# Fitting a minibinder to a bacterial metallopeptidase family protein

A hydrophobic surface bordered by charges poses an awkward chemical problem: a partner must cover the nonpolar side chains without cutting the charged ones off from water or from a counter-charge. That was the situation on this target, a bacterial metallopeptidase family protein, approached here with a helical minibinder of 84 residues. All structures and outcomes below were computed, and no affinity was measured.

Target sequence: MTFKVSKEEFERLVGKAVDALPRKFAKILKEEVPVVVRFRPARDEKKNLGLEEDELLLGLSTGPVKGGRVLEDSGGQEPPMIHLFQGDIEESSDSRAGLEREVRMTLIHELGHYLGMTEEDMERLGYE

Starting binder: MSEYEEEIKAKSKEGGPNGGRAFFFAMLVLEFYEELAKEGKSENLEEIVKIIEVLLKDIEEAMSRFEKFLEDNDLKEAFKEMLS

In silico complex, binder last:
Amino acid sequence: MTFKVSKEEFERLVGKAVDALPRKFAKILKEEVPVVVRFRPARDEKKNLGLEEDELLLGLSTGPVKGGRVLEDSGGQEPPMIHLFQGDIEESSDSRAGLEREVRMTLIHELGHYLGMTEEDMERLGYE
Amino acid sequence: MSEYEEEIKAKSKEGGPNGGRAFFFAMLVLEFYEELAKEGKSENLEEIVKIIEVLLKDIEEAMSRFEKFLEDNDLKEAFKEMLS
């Protein structure tokens, strides 16, 4: 059984989760890299990450890494952004407490990527 | 511990890909330090301080030492619980 909430309630849970993070993490998420809620990742987003169609993608960091330099001559860069996929997160939990834990874990994971952690780095810290 | 936070913050502001990595890693390690201190596990705190000192010079070595620290002390699950 999955536990599901409205998009509005999910966004409130995300705001609470941001505020409960260590102050310096919360500051970055409020001032440098916006968090947006989407329902499901696009097919090409999962394909680009090597995920099967039935695998969940709970979050995604897009745009430049903090302090990273754009190395090409083109000036066009998308802004940094953290995406949370509400539908996929809800599928990974079965209670409000579980949903809140998953939102927190996903936020920390994606913030790590914004700050320059590789997927291998995150796996070493116990994220998958 | 506050002096390490300021040194790590200064390092992250100098830019480059390792500045942000070091900052992220350090914040998690410092959070875990506080959890262990709260639980009265003072014998583990000295090694965490050494890991933070290494981090200021070499994030790869610091991460390796932290992994070994968690494994040697059966703290992997406690660290994962802190993250959730």
């Amino acid at each position: 059984m999955t536990f599901k909430v409205s998009k509005e309630e999910f966004e409130r849970l995300v705001g609470k989760a941001v505020d409960a993070l260590p102050r310096k993490f919360a500051k970055i998420l409020k001032e440098e890299v916006p968090v947006v809620v989407r329902f499901r990742p696009a097919r090409d987003e999962k394909k680009n990450l090597g995920l099967e169609e039935d695998e969940l993608l709970l979050g995604l960091s897009t745009g430049p890494v903090k302090g990273g330099r754009v190395l090409e001559d083109s000036g066009g860069q998308e802004p940094p952004m953290i995406h949370l996929f509400q539908g996929d997160i809800e599928e990974s939990s079965d209670s409000r407490a579980g949903l809140e834990r998953e939102v927190r874990m996903t936020l920390i994971h994606e913030l790590g990527h914004y700050l320059g952690m590789t997927e291998e780095d995150m796996e070493r810290l116990g994220y998958e | 511990m506050s002096e390490y936070e300021e040194e790590i913050k200064a390092k992250s502001k100098e830019g480059g890909p390792n500045g942000g990595r070091a900052f992220f890693f350090a914040m998690l390690v410092l959070e875990f330090y506080e959890e262990l201190a709260k639980e009265g596990k003072s014998e583990n705190l000295e090694e965490i301080v050494k890991i933070i000192e290494v981090l200021l010079k070499d994030i790869e070595e610091a991460m390796s030492r932290f992994e070994k620290f968690l494994e040697d002390n059966d703290l992997k699950e406690a660290f994962k619980e802190m993250l959730s």

In the starting model, the binder's second helix laid F23 and F24 against a patch that included target F25 and L115, while its fourth and fifth helices met target R124 and L125. Each candidate was built on, and compared with, the working design, meaning the best one up to that point.

## K9E

With K9E in place, the binder appeared in the prediction to outbind the starting design. The lysine in its first helix had only grazed target K24, whereas glutamate lay against that residue and formed a salt bridge. Trading a like charge for an opposite one plausibly explained the gain, and E9 entered the working design.

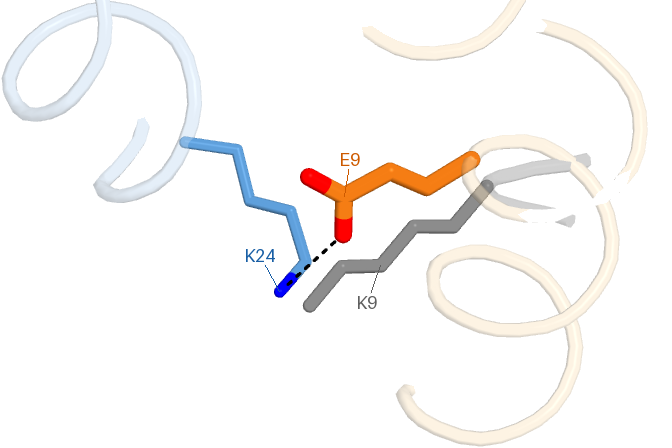
K9E beside target K24, with the old side chain gray, the new one orange and target residues blue. In every panel, a dashed line is a polar contact in that particular model; the description keeps to bonds found in a majority of the models.

## E9N, G15L and F23Y

For this variant, predicted affinity declined. Binder N9 gave up the salt bridge to target K24, and loop position 15 stayed clear of the target. Y23 kept target K24 and F25 but lost I28 and L115, perhaps because its hydroxyl suited that nonpolar surface poorly. The costs could not be separated, and the candidate was dropped.

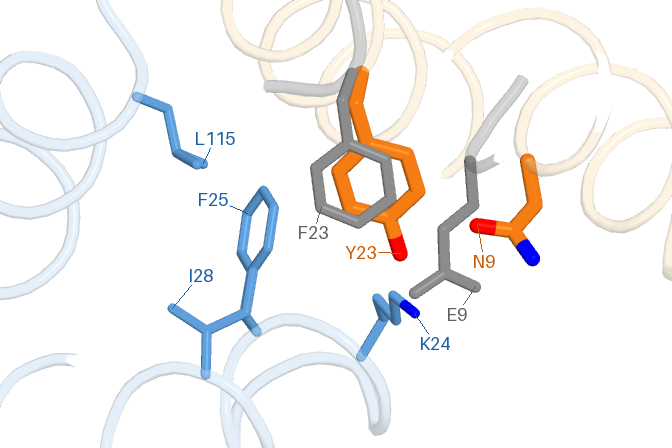
F23Y and E9N with target K24, F25, I28 and L115.

## F23L, L28D and E60Q

These substitutions were expected to decrease affinity sharply, and the binder could not be placed reliably. Its F23 had covered target K24, F25, I28 and L115, L28 had touched F25, and E60 had paired with R124. Putting aspartate beside an aromatic ring was a reasonable suspect, but nothing isolated it. None was retained.

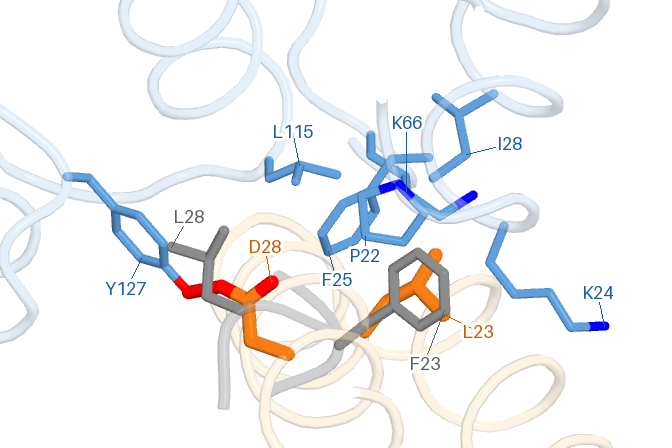
F23L and L28D with target P22, K24, F25, I28, K66, L115 and Y127.

## F24I and F79Y

This variant was modelled as engaging the target far less strongly, again without a trustworthy pose, and was discarded. Binder F24 had sat among target F25, I108, L111, G112, L115, M117 and M122, while F79 had rested on L125. A shorter, branched isoleucine might have underfilled the pocket, though the hydroxyl added at 79 could also have contributed.

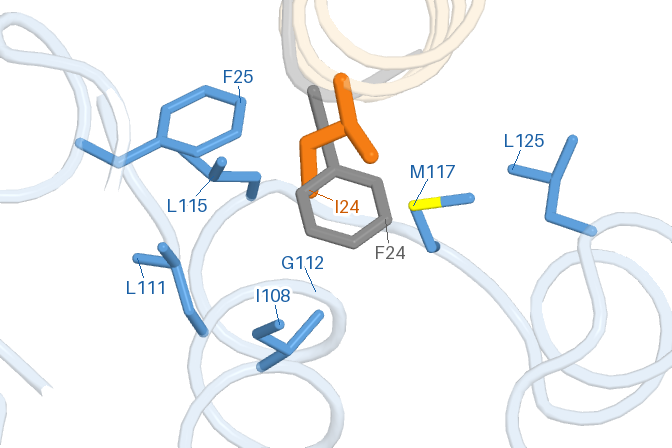
F24I amid target F25, I108, L111, G112, L115, M117 and L125.

## F24Y, L28M and E67W

Computed affinity after these substitutions stood below that of the working design, which was kept. Binder Y24 still occupied the pocket, even hydrogen-bonding to target Y127 and the backbone of I108, and M28 still touched F25. However, W67 met target R124 without the former salt bridge, and binder F23 lost target L115. The new hydrogen bonds evidently did not offset the combined costs.

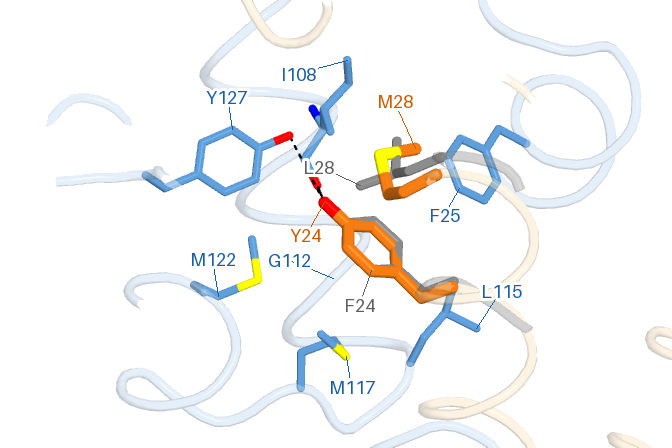
F24Y and L28M with target F25, I108, G112, L115, M117, M122 and Y127.

## S12Y and A26G

The binder bearing this pair was predicted to engage the target more tightly. Its S12 had made no lasting contact, but tyrosine reached target I28, K66 and L115 and hydrogen-bonded to E32. A ring with a polar tip suited this mixed surface and seemed the likelier contributor, although it was never tested alone. Position 26 stayed off the interface, and binder E5 gained a salt bridge to target K24. Both substitutions were carried forward.

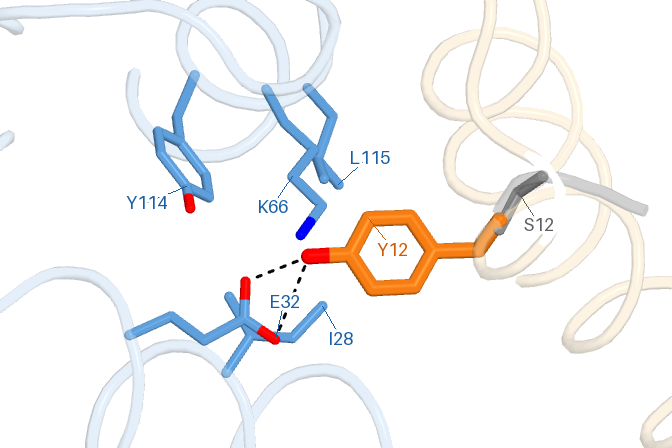
S12Y with target I28, E32, K66, Y114 and L115.

## S64L

With S64L, the modelled binder appeared to match the working design. Serine in the fourth helix had hydrogen-bonded to target R124, which leucine merely brushed. That bond was apparently dispensable, but leucine offered no advantage and was not adopted.

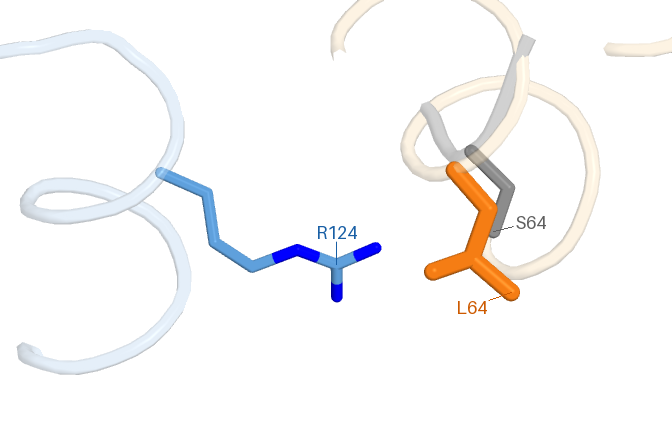
S64L beside target R124.

## F23Q

For the F23Q variant, computed affinity declined. Glutamine only skimmed target K24, I28 and L115 and lost F25, while binder Y12 also lost target I28. This single substitution suggested that position 23 needed a nonpolar side chain, both for its own contacts and perhaps to support its neighbour's. Phenylalanine stayed.

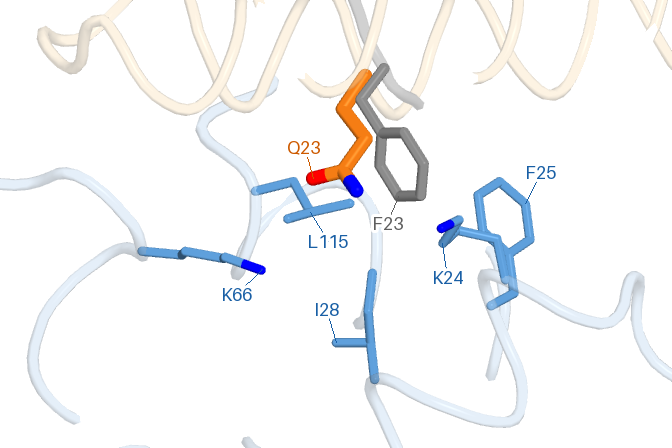
F23Q with target K24, F25, I28, K66 and L115.

## L28Y, M63W and F79W

Affinity was expected to stay put with these substitutions. Binder Y28 added target P22, W63 extended to M117 and L125, and W79 hydrogen-bonded to the L125 backbone, while binder E5 lost target K24. The larger rings fitted, but their extra contacts brought no net gain, and the working design stood.

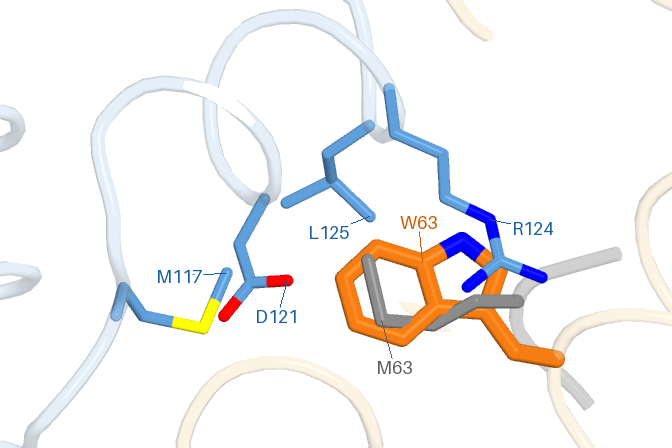
M63W with target M117, D121, R124 and L125.

## K80R

The K80R variant engaged the target about as strongly as the working design in the prediction. Either side chain in the binder's fifth helix only grazed target G126. With the same charge and the same marginal contact, little changed, and lysine remained.

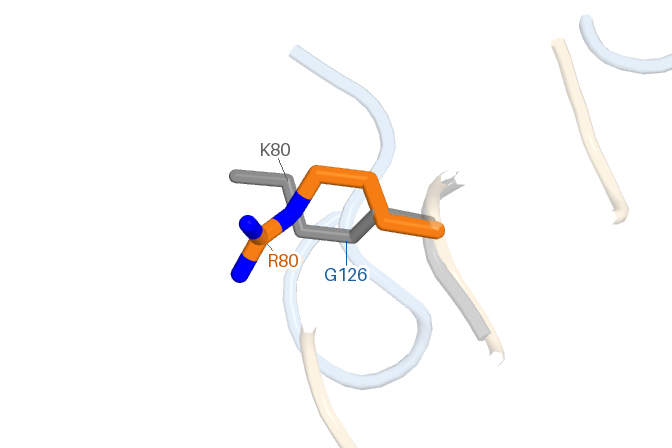
K80R near target G126.

## F66Y

Predicted affinity after F66Y stood level with that of the working design. Binder F66 had by then only a faint contact with target L125, and tyrosine had no persistent one. There was seemingly little to lose here, and the substitution was passed over.

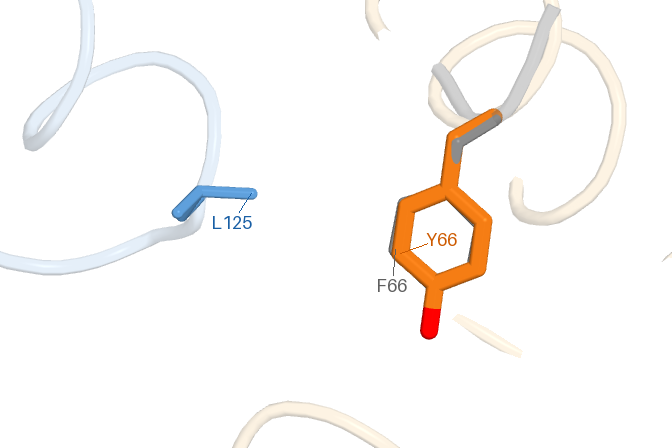
F66Y near target L125.

## E9N

The binder bearing E9N was computed to engage the target about as tightly as the working design, so E9 stayed. Both binder positions 5 and 9 lost their salt bridges to target K24, and the contacts did not explain why that cost so little. Possibly the earlier K9E gain had come from removing a positive charge, or Y12 now secured this helix.

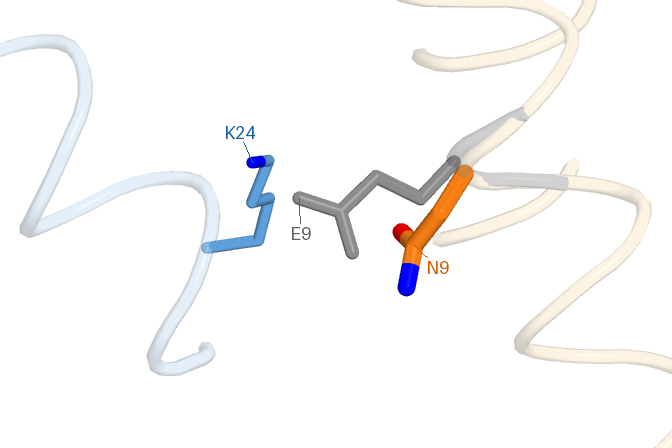
E9N beside target K24.

## E5M and R21H

With this pair in place, the model fell far short of the working design and was set aside. Binder M5 lost target K24. H21 kept the backbone hydrogen bond to target L115 and the M117 contact, but lost G116 and exchanged the D121 salt bridge for a hydrogen bond. Because the E5 bridge had just vanished without penalty, losing the long, charged arginine seemed the likelier cause.

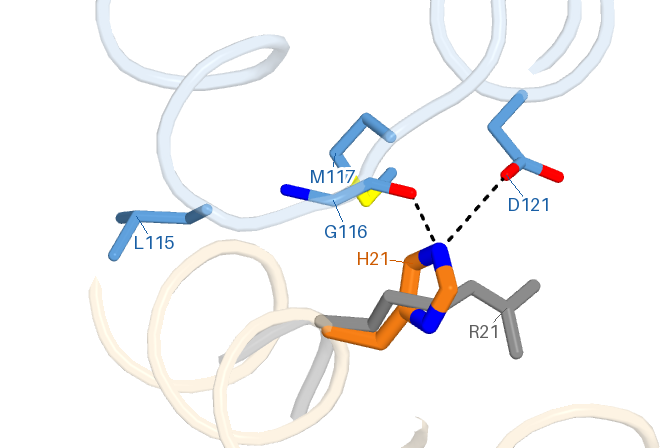
R21H with target L115, G116, M117 and D121.

## F23L, L30I and D74E

For this variant, predicted affinity improved, and all three substitutions were carried forward. Binder L23 kept target I28 and L115 while releasing K24 and F25, and neither I30 nor E74 made steady contact. Binder E9 gained a salt bridge to target K27 and K80 settled against G126, although E5 lost K24. A subtle reseating might explain the gain, but no one substitution could be credited. Leucine at 23 was at least tolerated, which shifted suspicion for the earlier collapse toward L28D or E60Q.

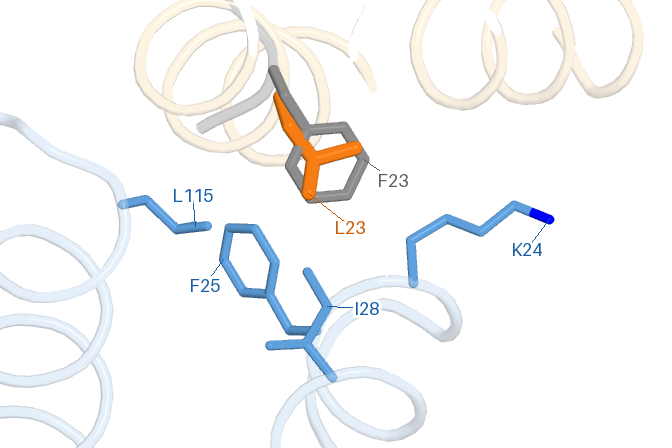
F23L with target K24, F25, I28 and L115.

## E9Q, M27E and M63K

These substitutions were expected to decrease affinity greatly and were not kept. Binder Q9 lost its salt bridges to target K24 and K27. E27 still touched target K24 and F25, but brought a carboxylate against the ring. K63 paired with target D121 at the price of approaching R124. Since a neutral amide at 9 had been tolerated before, charging the two methionine positions was the more plausible cause.

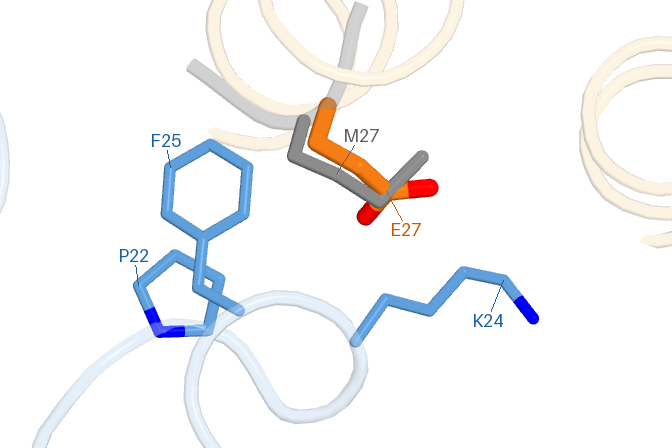
M27E with target P22, K24 and F25.

## E6K, K13E and M27L

This variant was modelled as engaging the target about as strongly as the working design, which remained in place. Binder positions 6 and 9 lost their salt bridges, while E13 gained one to target K24 and removed a like-charge approach to K27. L27 preserved methionine's contacts with target K24 and F25. The rearranged charges may roughly have cancelled.

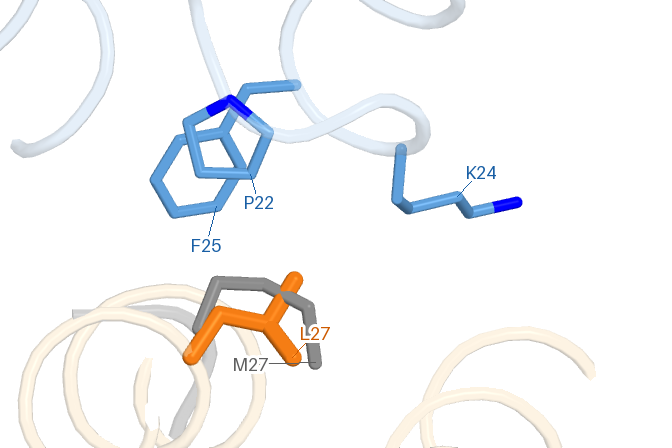
M27L with target P22, K24 and F25.

## M27L, E60D and M63L

Computed affinity after these substitutions stood level with that of the working design, and they were not adopted. Binder L27 again kept its contacts. The shorter D60 lost the salt bridge to target R124, while L63 kept D121 and exchanged R124 for L125. Nonpolar replacements for both methionines thus seemed acceptable, and the E60 bridge inessential in this setting.

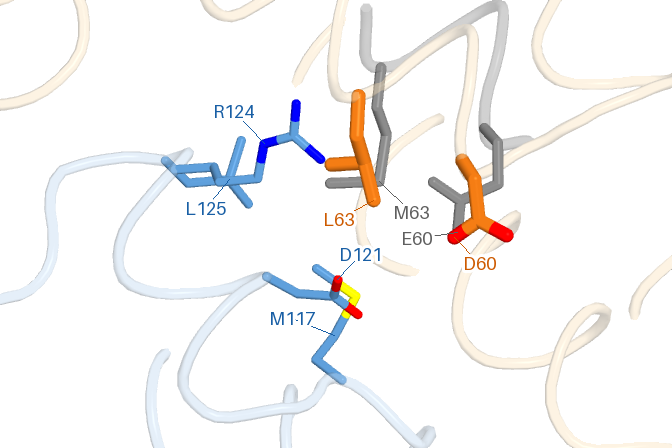
M63L and E60D with target M117, D121, R124 and L125.

## The final design and what the target wants

The best design overall carried K9E, S12Y, A26G, F23L, L30I and D74E. It was predicted to bind far better than the start, with a confidently modelled interface.

Final binder: MSEYEEEIEAKYKEGGPNGGRALFFGMLVIEFYEELAKEGKSENLEEIVKIIEVLLKDIEEAMSRFEKFLEDNELKEAFKEMLS

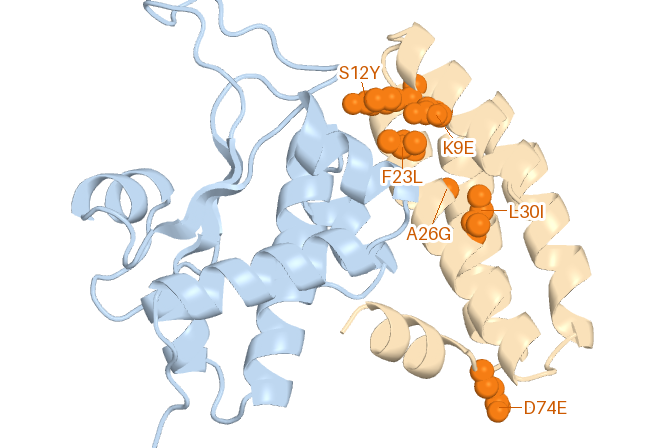
The whole final complex, with the target pale blue, the binder pale orange and side chains that differ from the start as orange spheres.

The predictions favored a nonpolar centre on the binder's second helix: phenylalanine at 24 in the pocket around target I108, L111 and L115, leucine or phenylalanine at 23 against target I28 and L115, and uncharged, largely hydrophobic residues at 27 and 28 over target F25. Binder positions 63 and 79 likewise suited hydrophobic side chains near target R124 and L125, with no evident reward for extra bulk.

At the rim, the models favored binder Y12 reaching toward target E32, R21 paired with target D121, and an acidic or neutral residue at 9 facing target K24. Several peripheral polar bonds appeared expendable. The predictions argued against glutamine at 23 and lysine at 9 and, less firmly because those substitutions came in groups, against replacing R21 or F24 or putting charges at 27, 28 or 63.